Mutating a nanobody against a glutaredoxin family protein

The target is a glutaredoxin family protein from Gracilibacillus thailandensis: MKGENVMKQVILYSSDHCIFCVKMKEWLKQNQISYIDKNLKKREYSQELKQYNAVGIPFILIIDNKTNDKKIVQGFQPDLVKKYLND

The starting nanobody, numbered sequentially along its chain, is: QVQLQESGGGLVQAGGSLRLSCAASGNISDFFAMGWYRQAPGKEREFVASITLFGRTDYADSVKGRFTISRDNAKNTVYLQMNSLKPEDTAVYYCAVAVGFFGRSESLYDYWGQGTQVTVSS

This is the structural model for those sequences.
Amino acid sequence: MKGENVMKQVILYSSDHCIFCVKMKEWLKQNQISYIDKNLKKREYSQELKQYNAVGIPFILIIDNKTNDKKIVQGFQPDLVKKYLND
Amino acid sequence: QVQLQESGGGLVQAGGSLRLSCAASGNISDFFAMGWYRQAPGKEREFVASITLFGRTDYADSVKGRFTISRDNAKNTVYLQMNSLKPEDTAVYYCAVAVGFFGRSESLYDYWGQGTQVTVSS
Repeated sequence: MKGENVMKQVILYSSDHCIFCVKMKEWLKQNQISYIDKNLKKREYSQELKQYNAVGIPFILIIDNKTNDKKIVQGFQPDLVKKYLND
Repeated sequence: QVQLQESGGGLVQAGGSLRLSCAASGNISDFFAMGWYRQAPGKEREFVASITLFGRTDYADSVKGRFTISRDNAKNTVYLQMNSLKPEDTAVYYCAVAVGFFGRSESLYDYWGQGTQVTVSS
């Protein structure tokens, strides 16, 4: 499983009341993908999204730990998340 | 369930100012975006301004430099400061909130207020 190799770091910015954030968390759990959940009730996490000019949540940042390349997925797009994890 | 209550509308002379407020009540307090739309008689409803929970803003070109959107996340409230008002700003102003998206499309906004009338006389 990709999370087990720690080759990629997955960060999810989410809200408790966003149904697609809930669905994304369920999908990540079902696929055994480890992630850091950054709940947007905390101002520090919402301010982090400012630098990415975010337009929606769930907002997923996938970081390649070897290259520091960053891929962004906005909205509920599990196929794109899987694609970026396998890149 | 979320309810939006607009306030601050009224009659004002051209060149004047008004401040609209919209308080959201209910079980959701961390909307990704809050914003304002308006509808003049006989026209389609149009985007005015919106703001993210981290303070990124967007304004329709027709109001840039005259209107300022702001929000108080602790009060779950969005404001529209309207300066240098013109007769063409006359409309019903609607508050709208989006749980997860920021943009100009009405379909992105999950909850809408009932509207407040702004009338700008010449």

Every structure and binding effect here is computed, and none is measured.

Is the nanobody predicted to improve with Phe32→Tyr in CDR1? Result: It appears not; binding becomes far worse. Phe32 rests against a target loop comprising Ala54, Val55, Gly56 and Ile57, whereas the mutant finds no reliable placement on the target. Tyrosine adds only a hydroxyl, which suggests that this greasy spot lacks room or a partner for it.

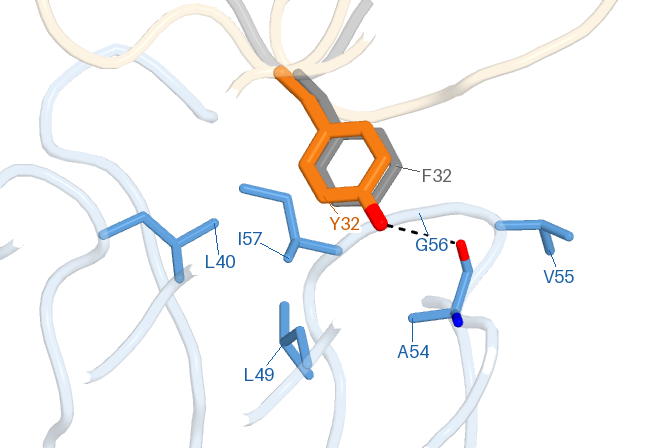
Phe32→Tyr near target Leu40 and Ala54 to Ile57, with the old side chain gray, the new one orange and target residues blue. In every panel, a dashed line is a polar contact in that particular model; some don't hold up in repeat predictions, and the text doesn't count them.

Is the mutant combining Phe32→Val with Phe101→Met in CDR3 predicted to bind worse than the running best, still the starting design? Result: Yes, it is worse. Valine keeps only target Ile57 from the loop that the ring covered, while position 101 merely grazes the target with either side chain. Lost coverage is a plausible cause, though the two mutations are not separated.

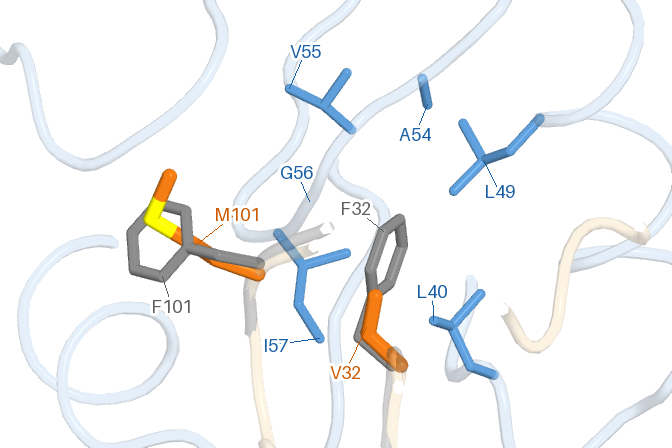
Phe32→Val and Phe101→Met, with target Leu40, Leu49 and Ala54 to Ile57.

What is the expected effect of Val99→Glu with Gly100→Ser, both in CDR3? Result: Essentially none, and the running best stays. Valine sits against target His17 and Cys18, which glutamate only brushes. Serine keeps glycine's backbone hydrogen bond to target Ile57 and also leans on that residue, so a loss and a gain may cancel.

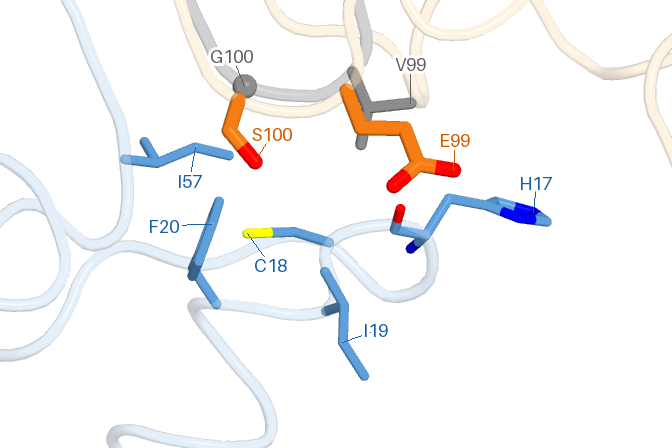
Val99→Glu and Gly100→Ser, with target His17 to Phe20 and Ile57.

Is predicted binding better after Phe32→Glu, or not? Result: Not better; it is far worse. The ring's fit against target Ala54 to Ile57 gives way to a complex that cannot be modelled with confidence. Burying a carboxylate against nonpolar groups costs it its water, a likely penalty here.

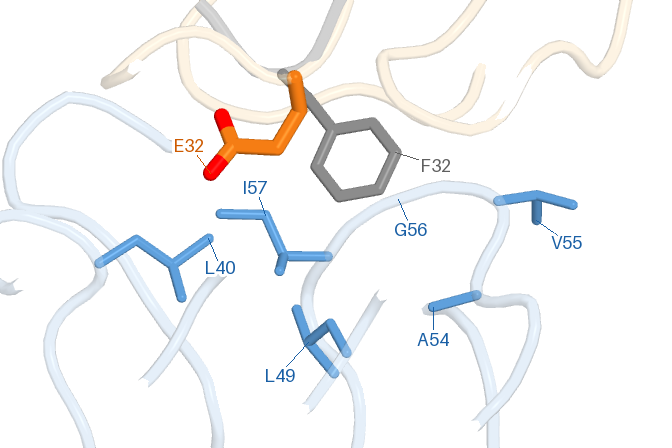
Phe32→Glu, with target Leu40, Leu49 and Ala54 to Ile57.

Does Met34→Ala in CDR1 improve the nanobody in the predictions? Result: It appears not; binding worsens. Neither side chain has a lasting contact with the target, yet binder Ile28 leaves target His17 and binder Asp30 engages it instead. Methionine may support the loop from within, so that trimming it disturbs the interface indirectly.

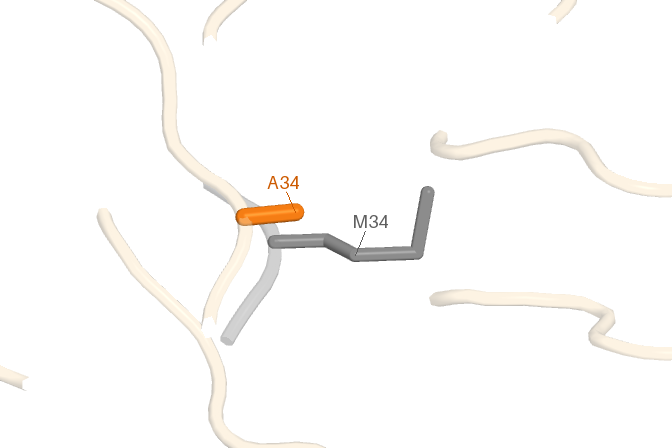
Met34→Ala, with no target residue close enough to be drawn.

Is the Gly100→Tyr mutant expected to bind worse than the running best? Result: Yes, much worse. Glycine's backbone hydrogen bonds to the backbone of target Ile57, but with tyrosine no dependable binding arrangement emerges. Where two main chains approach this closely, there is probably too little space for a large ring.

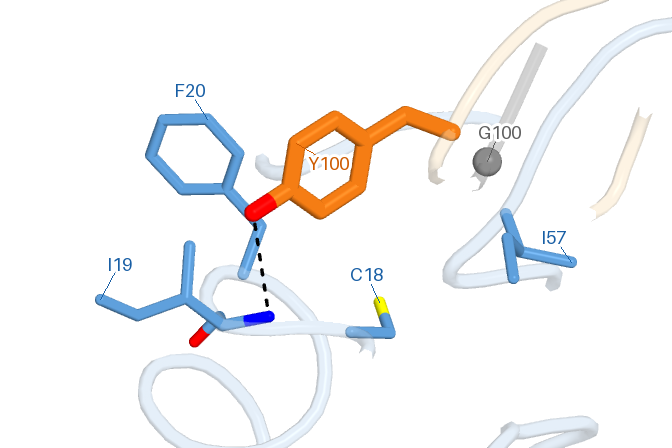
Gly100→Tyr, with target Cys18, Ile19, Phe20 and Ile57.

What should we expect from Phe102→Leu in CDR3? Result: It is expected to diminish binding greatly. Phe102 lies against target Val55, and their backbones share a hydrogen bond. The leucine mutant has no well-defined position on the target. Leucine is also hydrophobic and offers the same backbone groups, so the contacts do not explain a loss this large.

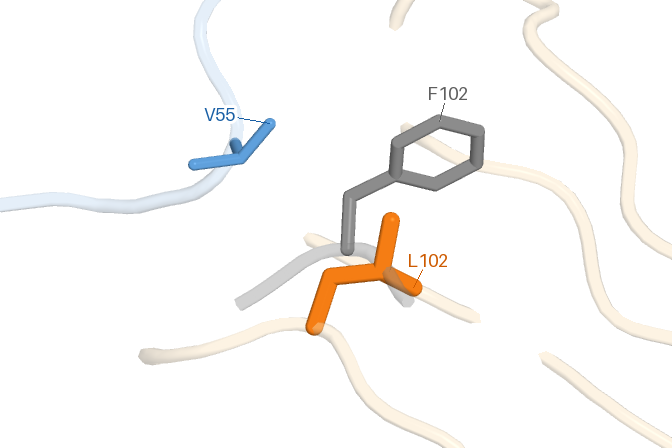
Phe102→Leu, with target Val55.

Is modelled binding better after Ile28→Leu in CDR1 together with Gly100→Leu, or not? Result: It is far worse. Ile28 normally touches target His17 and Gly100 bonds to target Ile57, but this mutant cannot be placed reliably. Crowding at position 100 would agree with the tyrosine result, although the mutation at 28 may contribute.

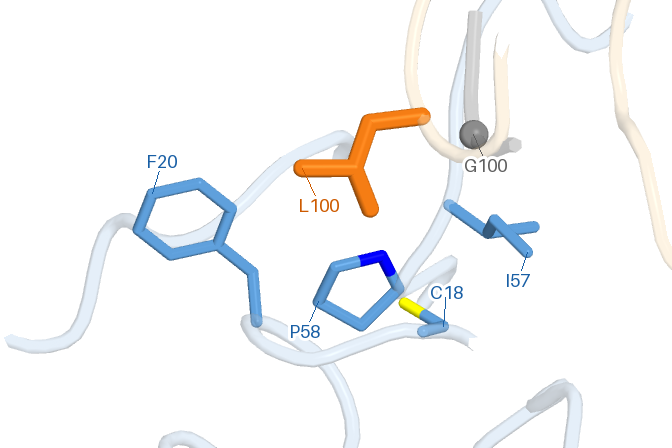
Gly100→Leu, with target Cys18, Phe20, Ile57 and Pro58.

Is the nanobody predicted to improve with Gly100→Asp? Result: It appears so, and this mutant becomes the running best. Aspartate preserves the backbone hydrogen bond to target Ile57 and adds contact with target Cys18. Elsewhere, binder Phe54 reaches target Gln47 and binder Phe101 meets target Gly56. A short polar side chain seems to use space that glycine leaves empty without crowding it.

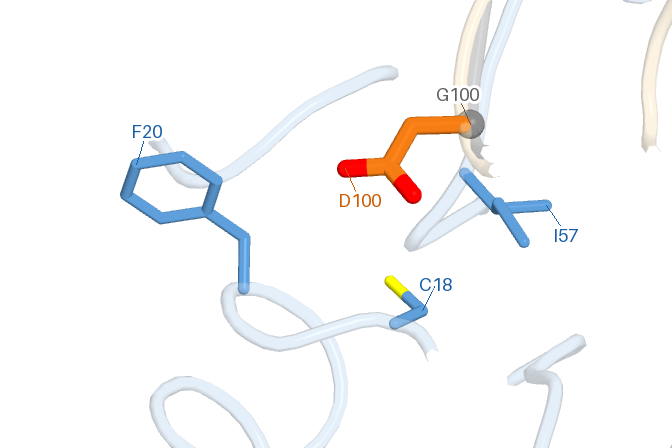
Gly100→Asp, with target Cys18, Phe20 and Ile57.

Is the Phe54→Tyr mutant, altered in CDR2, predicted to bind worse than the running best? Result: No, it is far better, and it is carried forward. Phenylalanine lies against target Gln47, Leu49, Lys50 and Ala54. Tyrosine trades Gln47 for Asn53 in this model and adds a hydrogen bond to the backbone of target Ala54. Although binder Asp100 loses touch with target Cys18, the new bond seems to outweigh that. The hydroxyl that was unwelcome at position 32 apparently has a partner here.

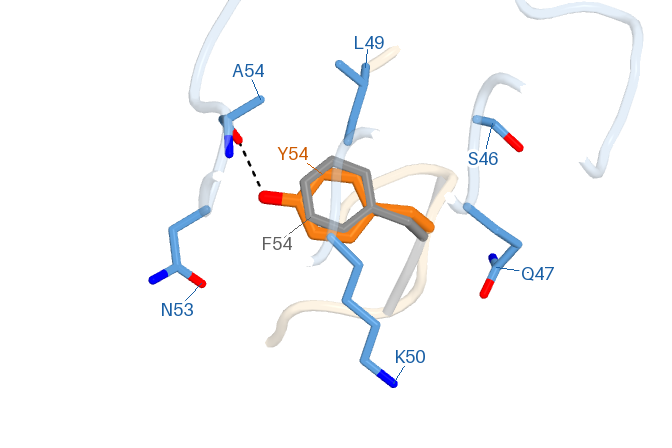
Phe54→Tyr, with target Ser46, Gln47, Leu49, Lys50, Asn53 and Ala54.

What is the expected effect of Asp30→Leu in CDR1 with Phe101→Met? Result: They are expected to enhance binding, and both join the running best. Position 30 moves from target Lys41 to Leu40, pairing two hydrophobic side chains. Phe101 had rested on target Gly56 and Gly75, whereas methionine only skims the surface. Binder Phe32 also gains target Leu40, and binder Asp100 settles against target Ile57. The cluster around Leu40 is an attractive explanation, but neither mutation is tested alone.

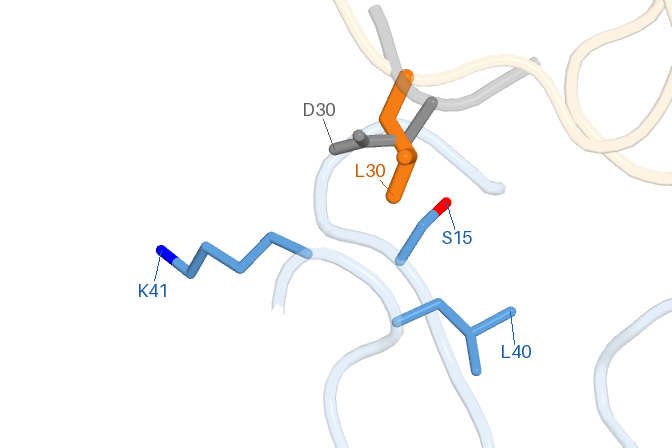
Asp30→Leu, with target Ser15, Leu40 and Lys41.

Is predicted binding better after Phe102→Ile, or not? Result: Not better; it is about the same, so phenylalanine stays. Isoleucine keeps both the backbone hydrogen bond and the nonpolar contact with target Val55, though binder Phe32 slips off target Leu40. A ring is apparently dispensable in this design. Leucine fared badly in the starting design, and the difference could reflect either side-chain shape or the intervening mutations.

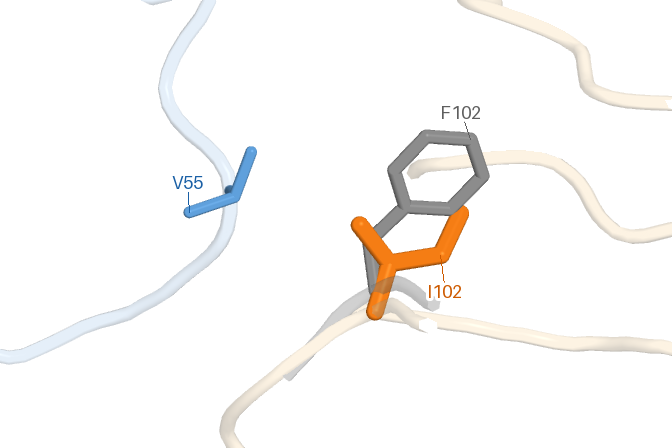
Phe102→Ile, with target Val55.

Does Phe32→Tyr improve the present running best in the predictions? Result: It appears not; binding is again far worse. Phe32 now bridges target Leu40 and the loop from Ala54 to Ile57, and tyrosine leaves the complex without a trustworthy arrangement. The same result in two backgrounds points to a local intolerance of the hydroxyl.

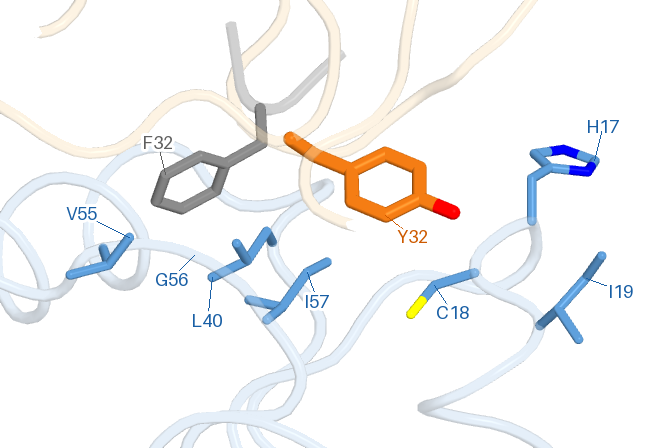
Phe32→Tyr, with target His17 to Ile19, Leu40 and Val55 to Ile57.

Is the Tyr54→Asn mutant expected to bind worse than the running best? Result: Yes, by a wide margin. Tyrosine spans target Gln47, Leu49, Lys50 and Ala54 and bonds to the Ala54 backbone, while the asparagine mutant's placement is uncertain. Asparagine can form hydrogen bonds, but probably lacks the reach and broad nonpolar face needed here.

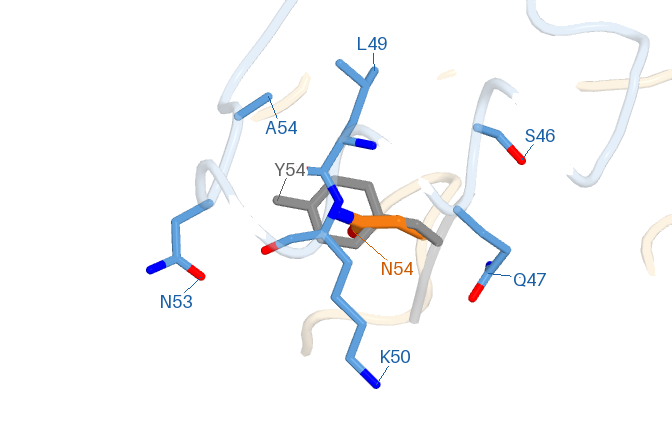
Tyr54→Asn laid onto the earlier design's pose, with target Ser46, Gln47, Leu49, Lys50, Asn53 and Ala54.

What effect should Tyr54→Leu have on binding? Result: It is expected to diminish it sharply. Leucine touches target Ser46 and Leu49 but gives up Gln47, Lys50, Ala54 and the hydrogen bond. The nanobody shifts, with its Phe32 leaving target Leu40 and its Leu53 leaving target Ser46. Hydrophobicity alone seems insufficient at this position.

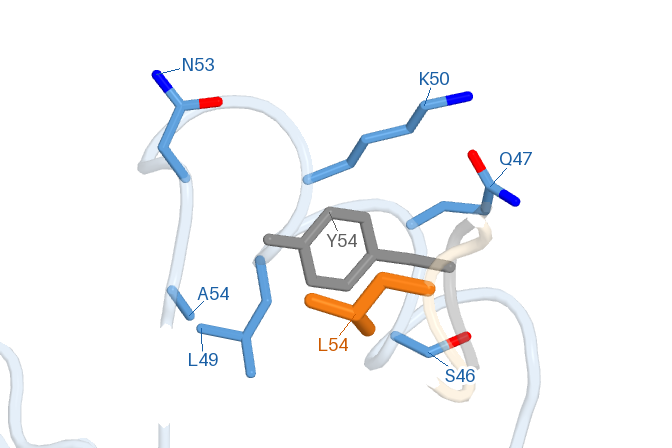
Tyr54→Leu, with target Ser46, Gln47, Leu49, Lys50, Asn53 and Ala54.

Is modelled binding better after Phe32→Val with Leu53→Tyr in CDR2, or not? Result: It is far worse. Both original residues touch target Leu40, with Phe32 also covering target Ala54 to Ile57 and Leu53 meeting target Ser46. The mutant yields no convincing complex. Shrinking one side chain and enlarging the other may spoil their shared fit, but the blame cannot be divided.

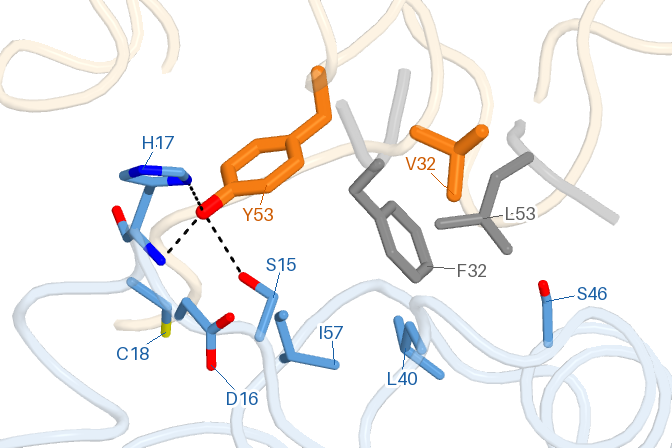
Phe32→Val and Leu53→Tyr, with target Ser15 to Cys18, Leu40, Ser46 and Ile57.

Is the nanobody predicted to improve with Asp100→Gly? Result: It appears not; binding worsens. Glycine retains the backbone hydrogen bond to target Ile57 but loses aspartate's snug contact with target Cys18 and Ile57, and binder Phe32 parts from target Leu40. This reversal supports a contribution from the aspartate side chain itself.

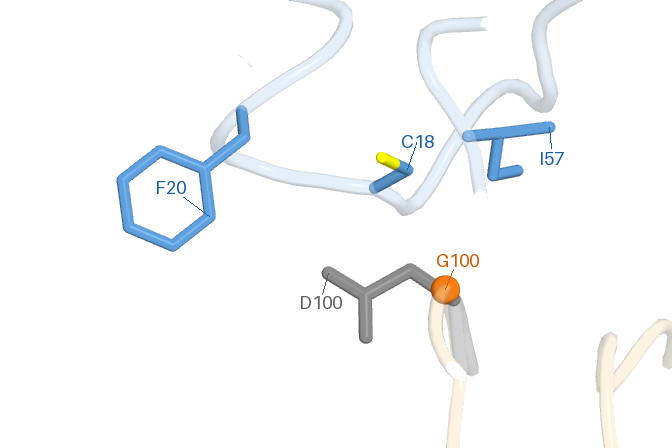
Asp100→Gly, with target Cys18, Phe20 and Ile57.

Is the mutant with Leu30→Asp and Tyr54→Phe predicted to bind worse than the running best? Result: Yes, far worse. Aspartate only brushes target Leu40 and its surroundings, and binder Phe32 loses Leu40 too. Phenylalanine keeps target Leu49, Lys50 and Ala54 but drops Gln47 and the hydrogen bond. The earlier gain from tyrosine alone suggests that losing the hydroxyl matters, while the share due to position 30 remains unknown.

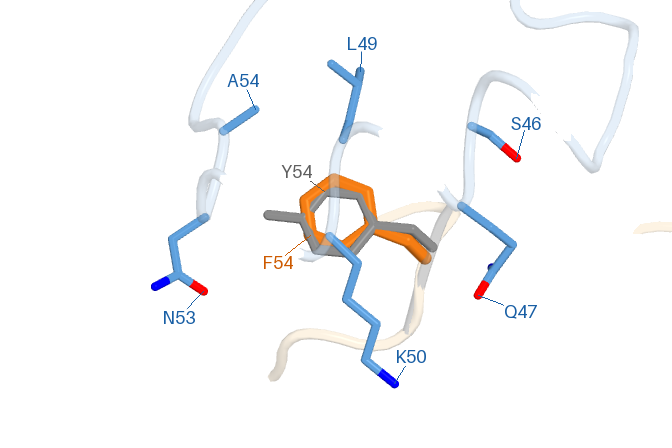
Tyr54→Phe, with target Ser46, Gln47, Leu49, Lys50, Asn53 and Ala54.

What is the expected effect of Tyr54→Pro? Result: It is expected to weaken binding greatly. Proline still meets target Leu49 and Lys50, but Gln47, Ala54 and the hydrogen bond are gone, and binder Phe32 again leaves target Leu40. Its small ring probably cannot span the site, and it may also constrain CDR2.

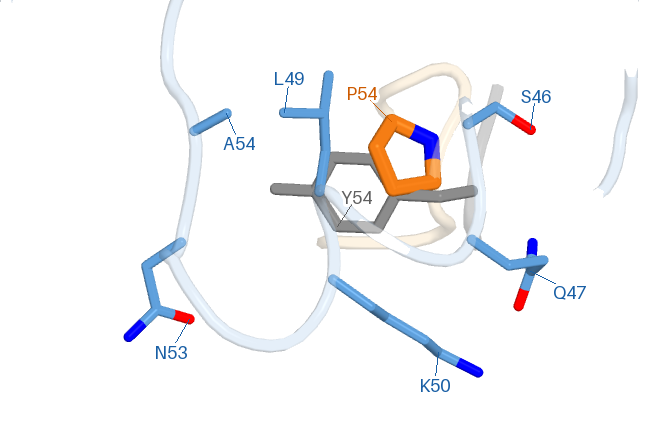
Tyr54→Pro, with target Ser46, Gln47, Leu49, Lys50, Asn53 and Ala54.

The best design overall carries Asp30→Leu, Phe54→Tyr, Gly100→Asp and Phe101→Met. It is predicted to bind far better than the start, with a confidently modelled interface.

Its sequence is: QVQLQESGGGLVQAGGSLRLSCAASGNISLFFAMGWYRQAPGKEREFVASITLYGRTDYADSVKGRFTISRDNAKNTVYLQMNSLKPEDTAVYYCAVAVDMFGRSESLYDYWGQGTQVTVSS

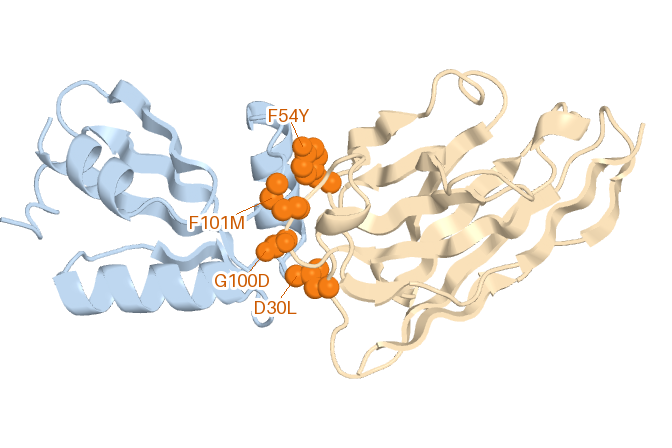
The whole final complex, with the target pale blue, the binder pale orange and the side chains that differ from the start as orange spheres.

What, then, does this target want from a binder? The predictions favor two aromatic anchors with different chemistry. Binder position 32 needs phenylalanine's nonpolar ring against target Leu40 and Ala54 to Ile57. Binder position 54 does best with tyrosine, which lies along the helical stretch around target Leu49 and Lys50 and hydrogen bonds to the Ala54 backbone. Binder Leu30 and Leu53 complete a hydrophobic cluster around target Leu40, although their individual contributions are not isolated.

In CDR3, the predictions favor keeping the backbone hydrogen bonds from binder positions 100 and 102 to target Ile57 and Val55. Position 100 prefers a short side chain, with aspartate the best tried, and position 102 accepts phenylalanine or, in the improved design, isoleucine. Methionine at 101 lies at the margin and has no demonstrated benefit of its own. Binder Ile28 and Val99 cover target His17, and binder Arg56 bonds to the backbone of target Asn53.

The predictions argue against a hydroxyl, a charge or a small side chain at binder position 32, against nonaromatic replacements at 54, and against bulk at 100. They also counsel caution over leucine at 102 and over trimming Met34, which seems to matter without touching the target.